Mutations in a nanobody modelled against holo-[acyl-carrier-protein] synthase

The target was holo-[acyl-carrier-protein] synthase from Lactobacillales.

Target sequence: MIYGTGIDITDLARVQQVVSDYPAFLTRVLTPGELSDYQRLSGQRAVEFLAGRWSVKESYGKALGTGIGKAFGFQDLEVRDNAVGRPEVRRQPFRGIAHVSISHTATVVMTQVILERGQ

Starting nanobody, numbered sequentially along the chain: EVQLVESGGRLVRTGGSLRLSCAASGDIDSIYFMGWFRQAPGKEREVVAEIGKSGDQTWHADFVKGRFTISRDNAKNTVYLQMNSLKPEDTAVYYCAAVVSSPLSGPLIHWGQGTQVTVSS

This is the structural model for those sequences.
């Protein structure tokens, strides 16, 4: 049974500007595992990755119904790519199954999260 | 839109104490976390302390640990920086900043105008 869904659209330029102005943004938004993945990337690929992880956490908060705040923080969700490059939830507060999809253009990232009560 | 107004910066003597305030207004529900930054003449802006939306997640830079404490009054939507044992090297313009949620138009980070702290010998 679907518990909730969330989507988010984020401009890559907005994320790039924030990292330029506020370098600590990386460690506030990304988990240590996600930061390790980010650090292996450079240029446009790094910006796309960071924007994707920011956006998926926005989508997750919407799907959960709490938004990002007291009940759900940036460090409570870890999403890493599997062996075939698909994003997978590695750690989350929701007791169930989370489905994640991430797509982007040269300028925009879009993410979707679907939360299911699993068995 | 989010607006941030700093206050409390002034001249103090070495060893003194000072509390800075940052009042947030506008779309305050969109704020994910806030921080204090400082910029001394001829130096890059640096993060001093950060606090989460609910006030239960704080972080302080090593150069201010034990001396500065960030806190939040959720009823007033105000973030504070309590500054104790002040040193001349703490002299800087102190800026409040907030990181906000998508899908707000405009930047993801908002800055206040800054408040001057001067620590005399």
């Amino acid at each position: 049974m679907i518990y909730g869904t969330g989507i988010d659209i984020t401009d890559l330029a907005r994320v790039q500007q924030v990292v330029s102005d506020y370098p600590a943004f990386l460690t506030r938004v990304l988990t240590p595992g996600e930061l390790s993945d980010y650090q292996r990337l450079s240029g446009q690929r790094a910006v796309e990755f960071l924007a994707g992880r920011w956006s998926v956490k926005e989508s997750y908060g919407k799907a959960l119904g709490t938004g990002i705040g007291k009940a759900f923080g940036f460090q409570d969700l870890e999403v890493r790519d599997n062996a075939v490059g698909r994003p997978e939830v590695r750690r989350q507060p929701f007791r169930g199954i989370a489905h994640v999809s991430i797509s982007h253009t040269a300028t925009v990232v879009m993410t979707q999260v679907i939360l299911e009560r699993g068995q | 839109e989010v607006q941030l107004v700093e206050s409390g910066g002034r001249l103090v003597r070495t060893g003194g104490s000072l509390r800075l305030s940052c009042a947030a207004s506008g779309d305050i529900d969109s704020i994910y976390f806030m921080g204090w930054f400082r910029q001394a003449p001829g130096k890059e802006r640096e993060v001093v302390a950060e606090i989460g939306k609910s006030g239960d997640q704080t972080w302080h830079a090593d150069f201010v640990k034990g001396r500065f404490t960030i806190s939040r009054d959720n009823a007033k939507n105000t973030v504070y920086l309590q500054m104790n044992s002040l040193k001349p090297e703490d002299t800087a313009v102190y800026y409040c900043a907030a990181v906000v949620s998508s899908p707000l138009s405009g930047p993801l980070i908002h800055w206040g105008q800054g408040t001057q702290v001067t620590v005399s010998s």

All complexes were modelled, and every binding outcome was predicted from them rather than measured.

Design 1. With arginine in place of binder Lys53, tyrosine in place of Ser102 and aspartate in place of Gly106, the nanobody was predicted to bind more weakly than the starting baseline. In CDR3, Ser102 had hydrogen-bonded to target Thr10, Trp54 and Glu58, whereas tyrosine held no stable contact. Asp106 bonded to the backbone of target Asp11 but brought two negative charges together. Either change may have outweighed the new bond from Arg53, in CDR2, to the backbone of target Ile68.

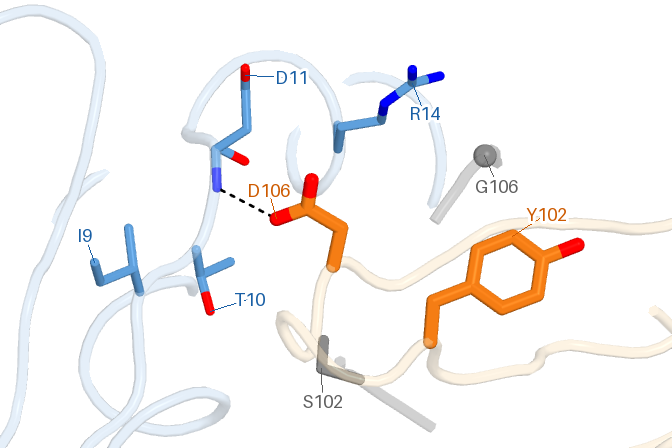
Aspartate at 106 and tyrosine at 102 near target Ile9, Thr10, Asp11 and Arg14, with the old binder overlaid on the new pose (old side chains gray, new orange, target residues blue). Dashes in these pictures mark polar contacts in a single prediction; the description keeps to bonds found in a majority of the models.

Design 2. For aspartate in place of Gly35 and valine in place of Leu104, predicted binding was steady. Asp35, in CDR1, turned a glancing contact with target Tyr22 into packing and a hydrogen bond, but binder Glu50 stopped packing against that ring, possibly cancelling the gain. Position 104 stayed peripheral, and the baseline stood.

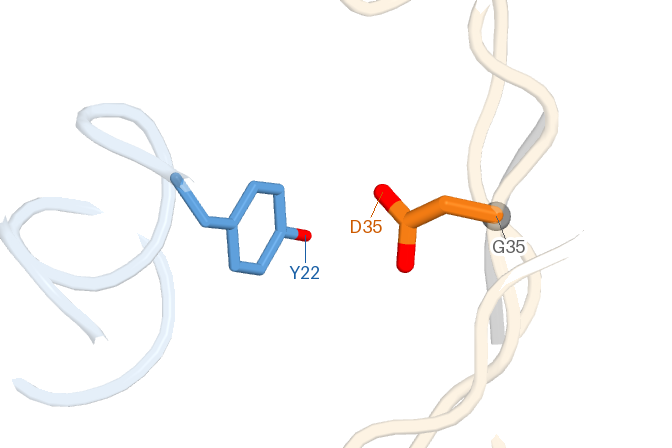
Aspartate in place of Gly35, beside target Tyr22.

Design 3. Leucine in place of Val100 had an unfavorable predicted effect on binding. Both CDR3 side chains only grazed target Trp54, and binder Pro103 gained contacts with target Arg14, so the contacts did not explain the decline.

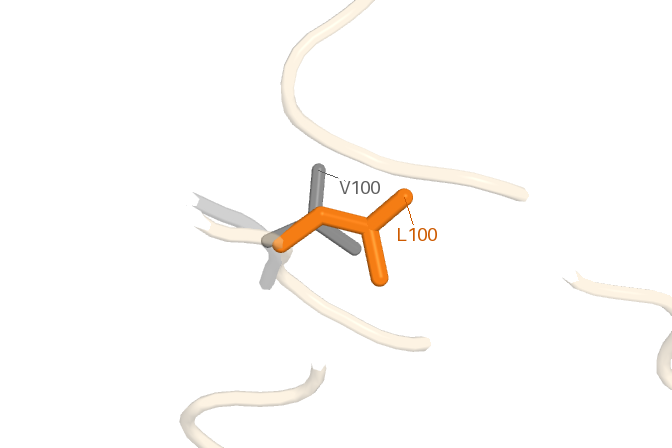
Leucine in place of Val100, with no target residue near enough to draw.

Design 4. All told, the variant with aspartate in place of Tyr32 and leucine in place of Ile109 was predicted to bind about as well as the baseline. In CDR1, Tyr32 had packed against target Trp54, Glu58, Ile68 and Phe74 and hydrogen-bonded to Glu58. Aspartate kept only the Phe74 packing and set a like charge near Glu58. Leu109, in CDR3, exchanged target Val18 for Asp21 while retaining Tyr22. New contacts from binder Val47 to target Tyr22 and binder Ser101 to target Glu58 may have compensated.

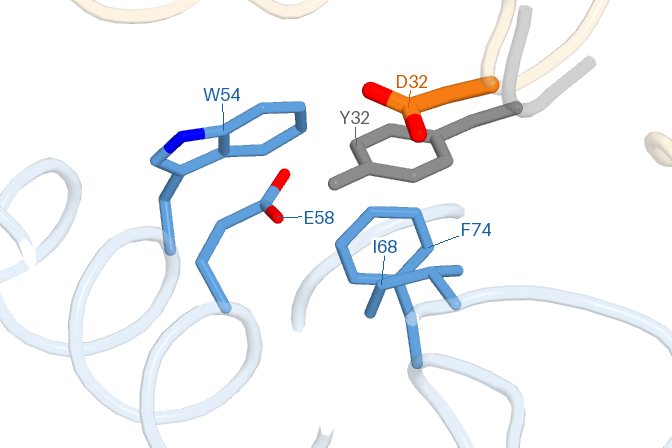
Aspartate in place of Tyr32, with target Trp54, Glu58, Ile68 and Phe74.

Design 5. For glycine in place of Ser54 and alanine in place of Leu104, predicted binding was higher. Position 54, in CDR2, gave up its packing against target Lys70, and position 104 brushed target Ile9 instead of Arg14. Binder Ser101 gained a hydrogen bond to target Glu58, but that bond had also appeared in designs that did not improve. The smaller residues may have let the loops settle better, though neither was tested alone. Both were carried into the new baseline.

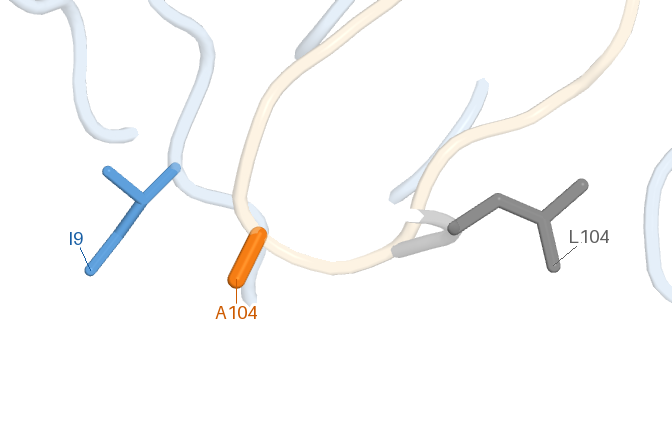
Alanine in place of Leu104 near target Ile9, with the old binder overlaid on the new pose.

Design 6. The predicted effect of proline in place of Phe33, arginine in place of Lys53 and threonine in place of Pro107 was strongly unfavorable. The variant could not be placed reliably on the target. In the baseline, Phe33 of CDR1 lay against target Tyr22, Phe25, Arg28 and Phe74, while Pro107 of CDR3 covered target Val15, Val18, Phe25 and Trp54. Disturbing two largely hydrophobic patches at once was a plausible cause.

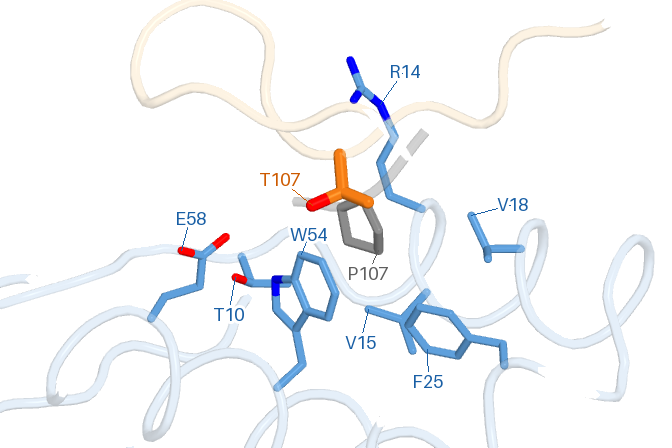
Threonine in place of Pro107 near target Val15, Val18, Phe25 and Trp54, with the variant overlaid on the earlier pose.

Design 7. With aspartate in place of Glu50, isoleucine in place of Ser105 and methionine in place of Ile109, the nanobody was predicted to bind more strongly. The shorter acid at framework position 50 preserved the hydrogen bond to target Tyr22 and the salt bridge to Arg28. Ile105 kept a backbone pairing with target Asp11, and Met109 rested on target Val18 and Tyr22 while leaving Asp21. These small differences did not identify the source of the gain. All three mutations entered the baseline.

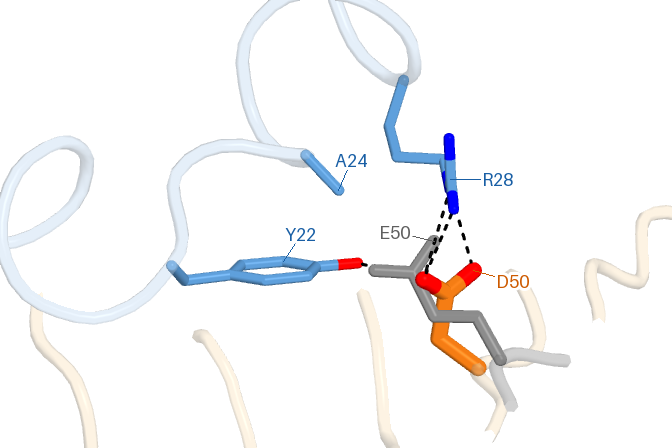
Aspartate in place of Glu50, with target Tyr22, Ala24 and Arg28.

Design 8. For arginine in place of Met109, predicted binding was much lower. Arginine formed a salt bridge with target Asp21 but abandoned Val18 and Tyr22. An ion pair, which must compete with water, was apparently a poor substitute for that nonpolar packing.

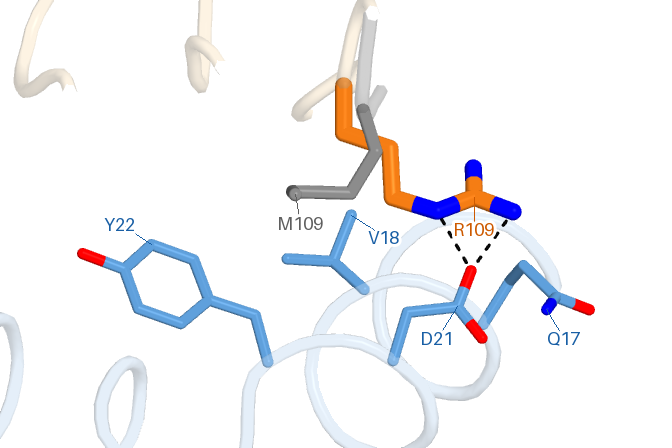
Arginine in place of Met109, with target Val18, Asp21 and Tyr22.

Design 9. Histidine in place of Tyr32, with glycine in place of Ala104, had essentially no predicted effect. The smaller ring still met target Trp54, Ile68 and Phe74 and hydrogen-bonded to Glu58, suggesting that another polar aromatic residue could serve here. Position 104 again made only marginal contact.

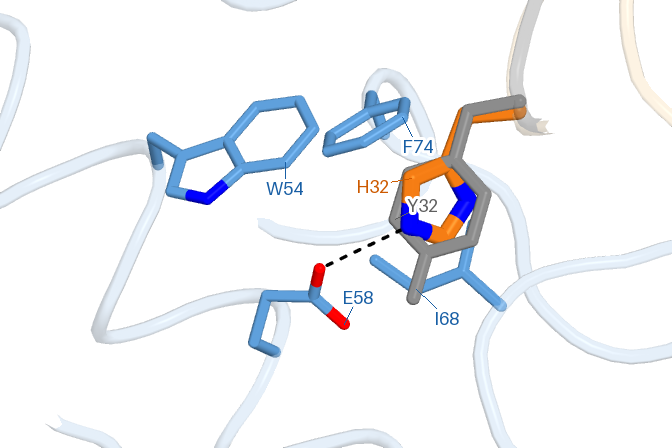
Histidine in place of Tyr32, with target Trp54, Glu58, Ile68 and Phe74.

Design 10. Overall, the variant with valine in place of Lys53 and glutamate in place of Trp59 was predicted to bind much like the baseline. Val53 stayed against target Gly69 but could not supply lysine's hydrogen bond to the Ile68 backbone. Glu59, also in CDR2, lost most of tryptophan's contact with target Arg28. Both interactions seemed dispensable, although a new backbone bond between binder Asp50 and target Arg28 may have helped.

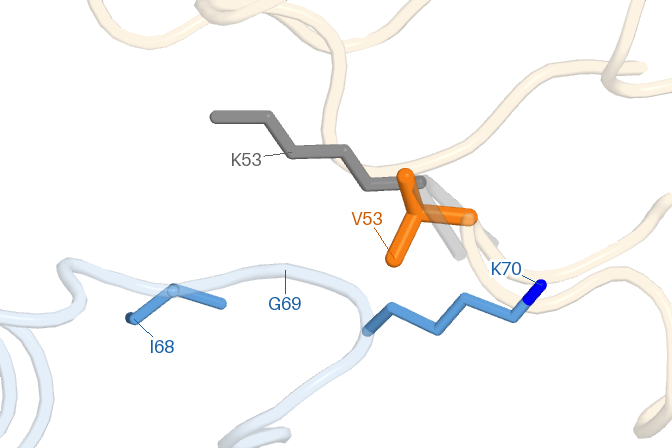
Valine in place of Lys53, with target Ile68, Gly69 and Lys70.

Design 11. For aspartate in place of both Lys53 and Gly106, with threonine in place of Ser101, computed binding was much lower. Asp53 largely withdrew from the target loop at Ile68 and Gly69, and Thr101 lost serine's hydrogen bond to target Glu58. Asp106 gained a backbone hydrogen bond with target Arg14, which glycine had only skirted. The losses may have added up, but their separate costs were unresolved.

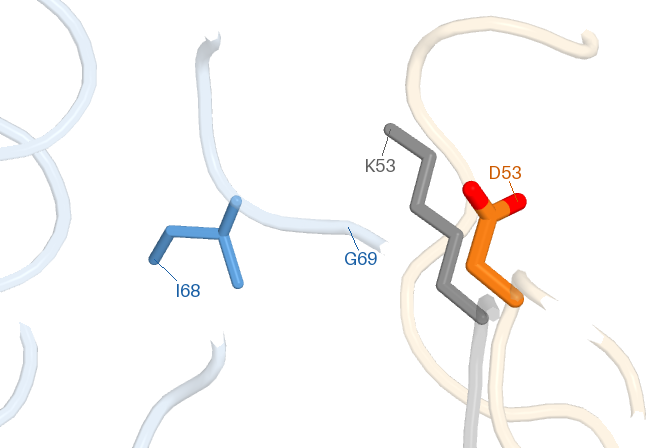
Aspartate in place of Lys53, with target Ile68 and Gly69.

Design 12. The predicted effect of glutamate in place of Asp50 and tyrosine in place of Val99 was strongly unfavorable, and no dependable pose emerged. Val99, in CDR3, had fitted against target Tyr22 and Phe25. Because earlier baselines had accommodated Glu50, crowding by the much larger tyrosine was the likelier explanation.

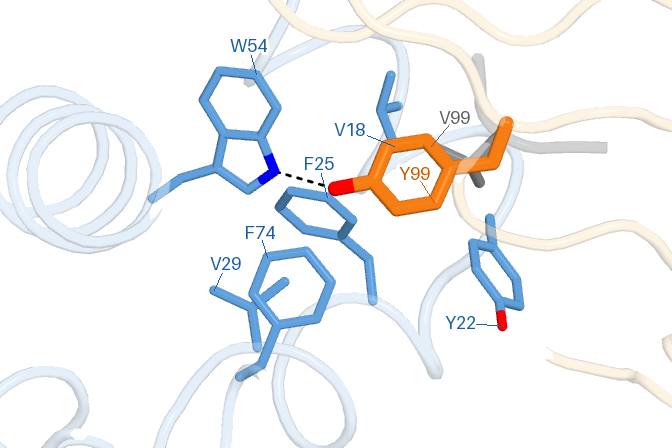
Tyrosine in place of Val99, with target Tyr22, Phe25 and Trp54.

Design 13. With serine in place of Ile105, restoring the starting residue, the nanobody was predicted to bind more strongly. Ser105 retained the backbone pairing with target Asp11 and added packing against Arg14, which also gained a hydrogen bond with binder Ser102. A small polar side chain appeared to suit this charged surface better than a branched hydrophobic one. The result also implied that the gain in design 7 had come from Asp50, Met109 or both. This design became the baseline.

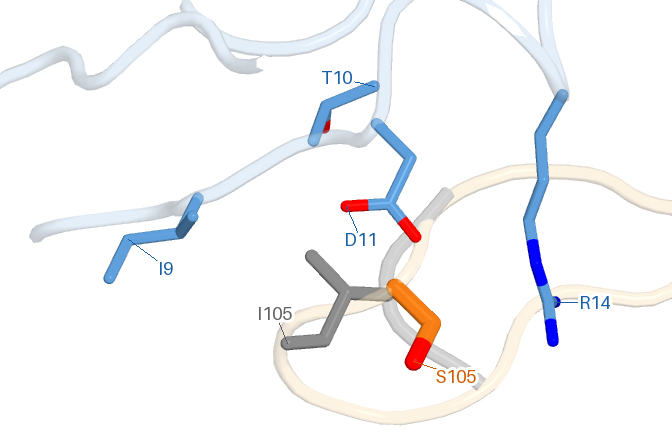
Serine in place of Ile105, with target Ile9, Thr10, Asp11 and Arg14.

Design 14. For glutamate in place of Pro107, predicted binding was lower. Proline had covered the helical target residues Val15, Val18, Phe25 and Trp54, whereas glutamate merely brushed Arg14, probably because burying a carboxylate in that nonpolar patch was costly. Binder Phe33, Lys53 and Trp59 also lost contacts.

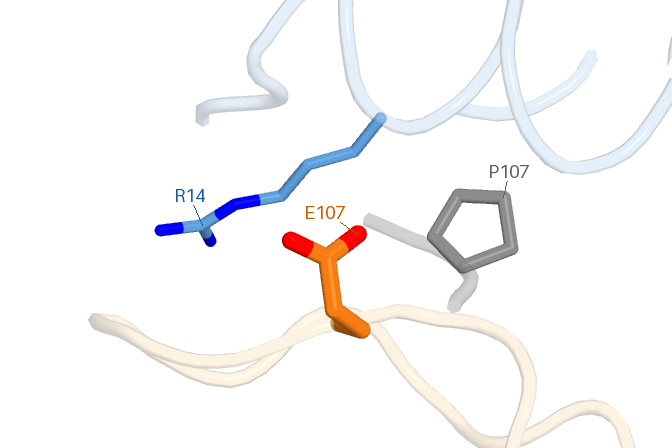
Glutamate in place of Pro107 near target Arg14, with the old binder overlaid on the new pose.

Design 15. Arginine in place of Ser101, with threonine in place of Ser102, had an unfavorable computed effect. Thr102 preserved the hydrogen bond to target Arg14, but Arg101 lost the one to target Glu58 and formed no salt bridge despite its complementary charge. This suggested, without proving, that position 101 suited serine's compact hydroxyl better.

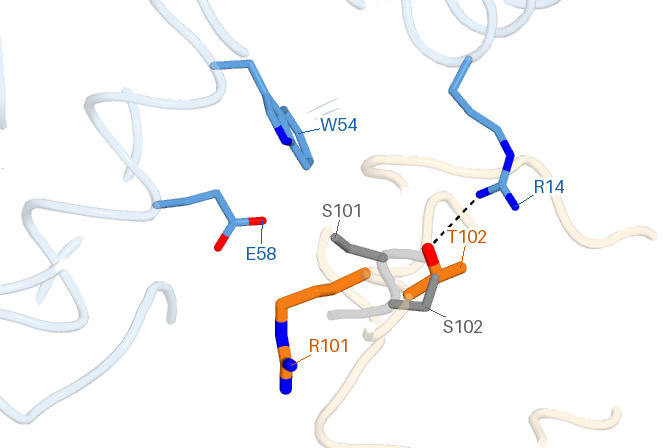
Arginine at 101 and threonine at 102, with target Arg14, Trp54 and Glu58.

Design 16. All told, the variant with phenylalanine in place of both Gly106 and Pro107 was predicted to bind far more weakly. Phe107 covered the same patch as proline, and both rings reached target Arg14. However, binder Ser101, Ser102 and Ser105 lost their hydrogen bonds to target Glu58, Arg14 and Asp11, respectively. The added bulk probably distorted CDR3.

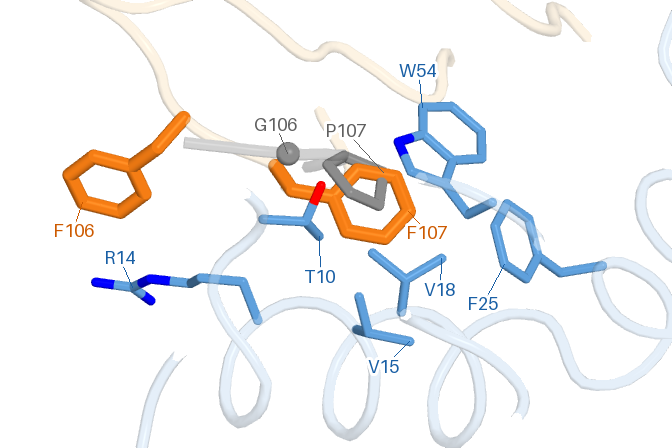
Phenylalanine at 106 and 107, with target Arg14, Val15, Val18, Phe25 and Trp54.

Design 17. For arginine in place of both Tyr32 and Lys53, modelled binding was steady. Arg32 maintained packing against target Trp54, Ile68 and Phe74 and engaged Glu58 through a salt bridge, its long chain and charged tip apparently standing in for tyrosine's ring and hydroxyl. Arg53 stayed on target Gly69 without bonding to Ile68.

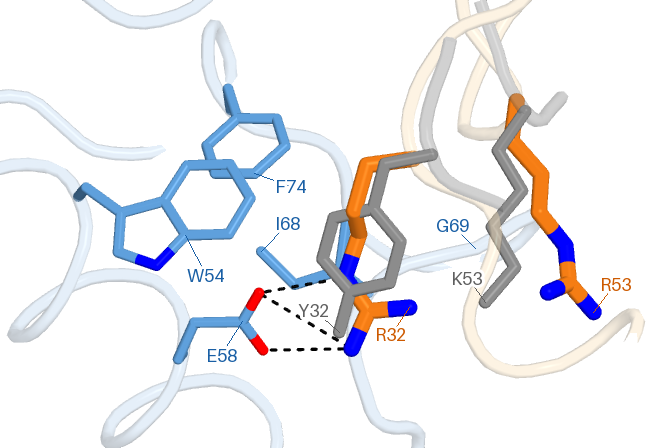
Arginine at 32 and 53, with target Trp54, Glu58, Ile68, Gly69 and Phe74.

Design 18. The predicted effect of glutamate in place of Pro107 and leucine in place of Met109 was unfavorable. Glu107 formed a salt bridge with target Arg14 but again vacated the hydrophobic patch, and binder Lys53 lost its contacts. Since Leu109 still covered target Val18 and Tyr22, glutamate was the likelier cause, consistent with design 14.

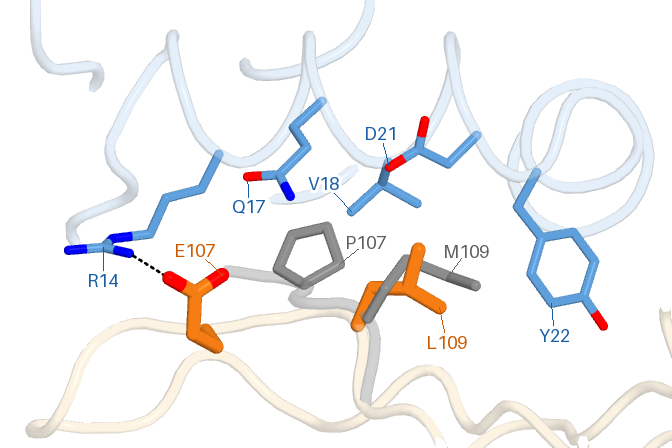
Glutamate at 107 and leucine at 109 near target Arg14, Val18, Asp21 and Tyr22, with the old binder overlaid on the new pose.

Design 19. With leucine in place of Pro107, the nanobody was predicted to bind about as well as the baseline. Leucine retained target Val15, Val18 and Trp54, lost Phe25, and added packing and a backbone hydrogen bond at Arg14. The serine hydrogen bonds lost in design 16 disappeared here too, so their loss alone was unlikely to explain that decline. New backbone bonding to target Arg14, also made by binder Ser105, may have compensated here.

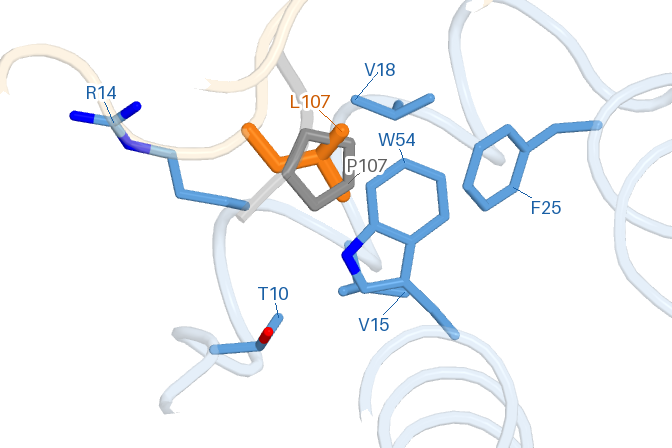
Leucine in place of Pro107, with target Arg14, Val15, Val18, Phe25 and Trp54.

Design 13 was the best overall, with a confidently modelled interface and far better predicted binding than the start. It carried aspartate in place of Glu50, glycine in place of Ser54, alanine in place of Leu104 and methionine in place of Ile109.

Final sequence: EVQLVESGGRLVRTGGSLRLSCAASGDIDSIYFMGWFRQAPGKEREVVADIGKGGDQTWHADFVKGRFTISRDNAKNTVYLQMNSLKPEDTAVYYCAAVVSSPASGPLMHWGQGTQVTVSS

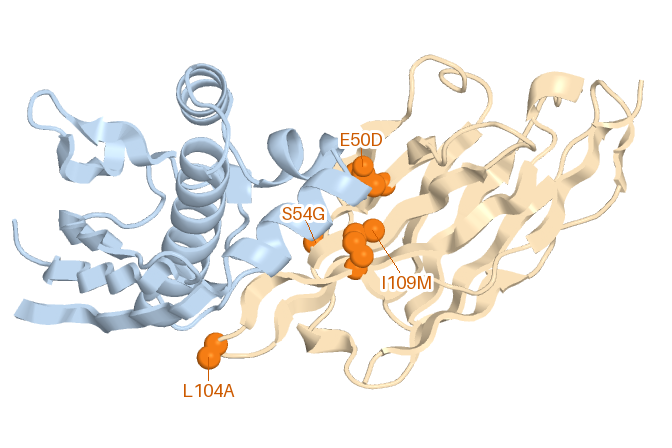
The whole final complex, with the target pale blue, the binder pale orange and side chains differing from the start as orange spheres.

The predictions favored a binder that covered the target's hydrophobic helical surface with Phe33 and moderately sized nonpolar residues: valine at 99, proline or leucine at 107 and methionine at 109. In the framework, they favored an acid at 50 linking target Tyr22 and Arg28, with binder Phe37 also resting on that tyrosine. Binder position 32 was tolerant, with tyrosine, histidine and arginine each combining packing with a polar link to target Glu58, and position 53 accepted lysine, arginine or valine. Small residues were favored jointly at 54 and 104, as was a CDR3 with glycine at 106 and serines at 101, 102 and 105 facing target Glu58, Arg14 and Asp11. The predictions disfavored glutamate at 107 and arginine at 109, even where a salt bridge formed, as well as leucine at 100. Less certainly, because these mutations came in combinations, they argued against aromatic bulk at 99, 102, 106 or 107, proline at 33 and aspartate at 53 or 106.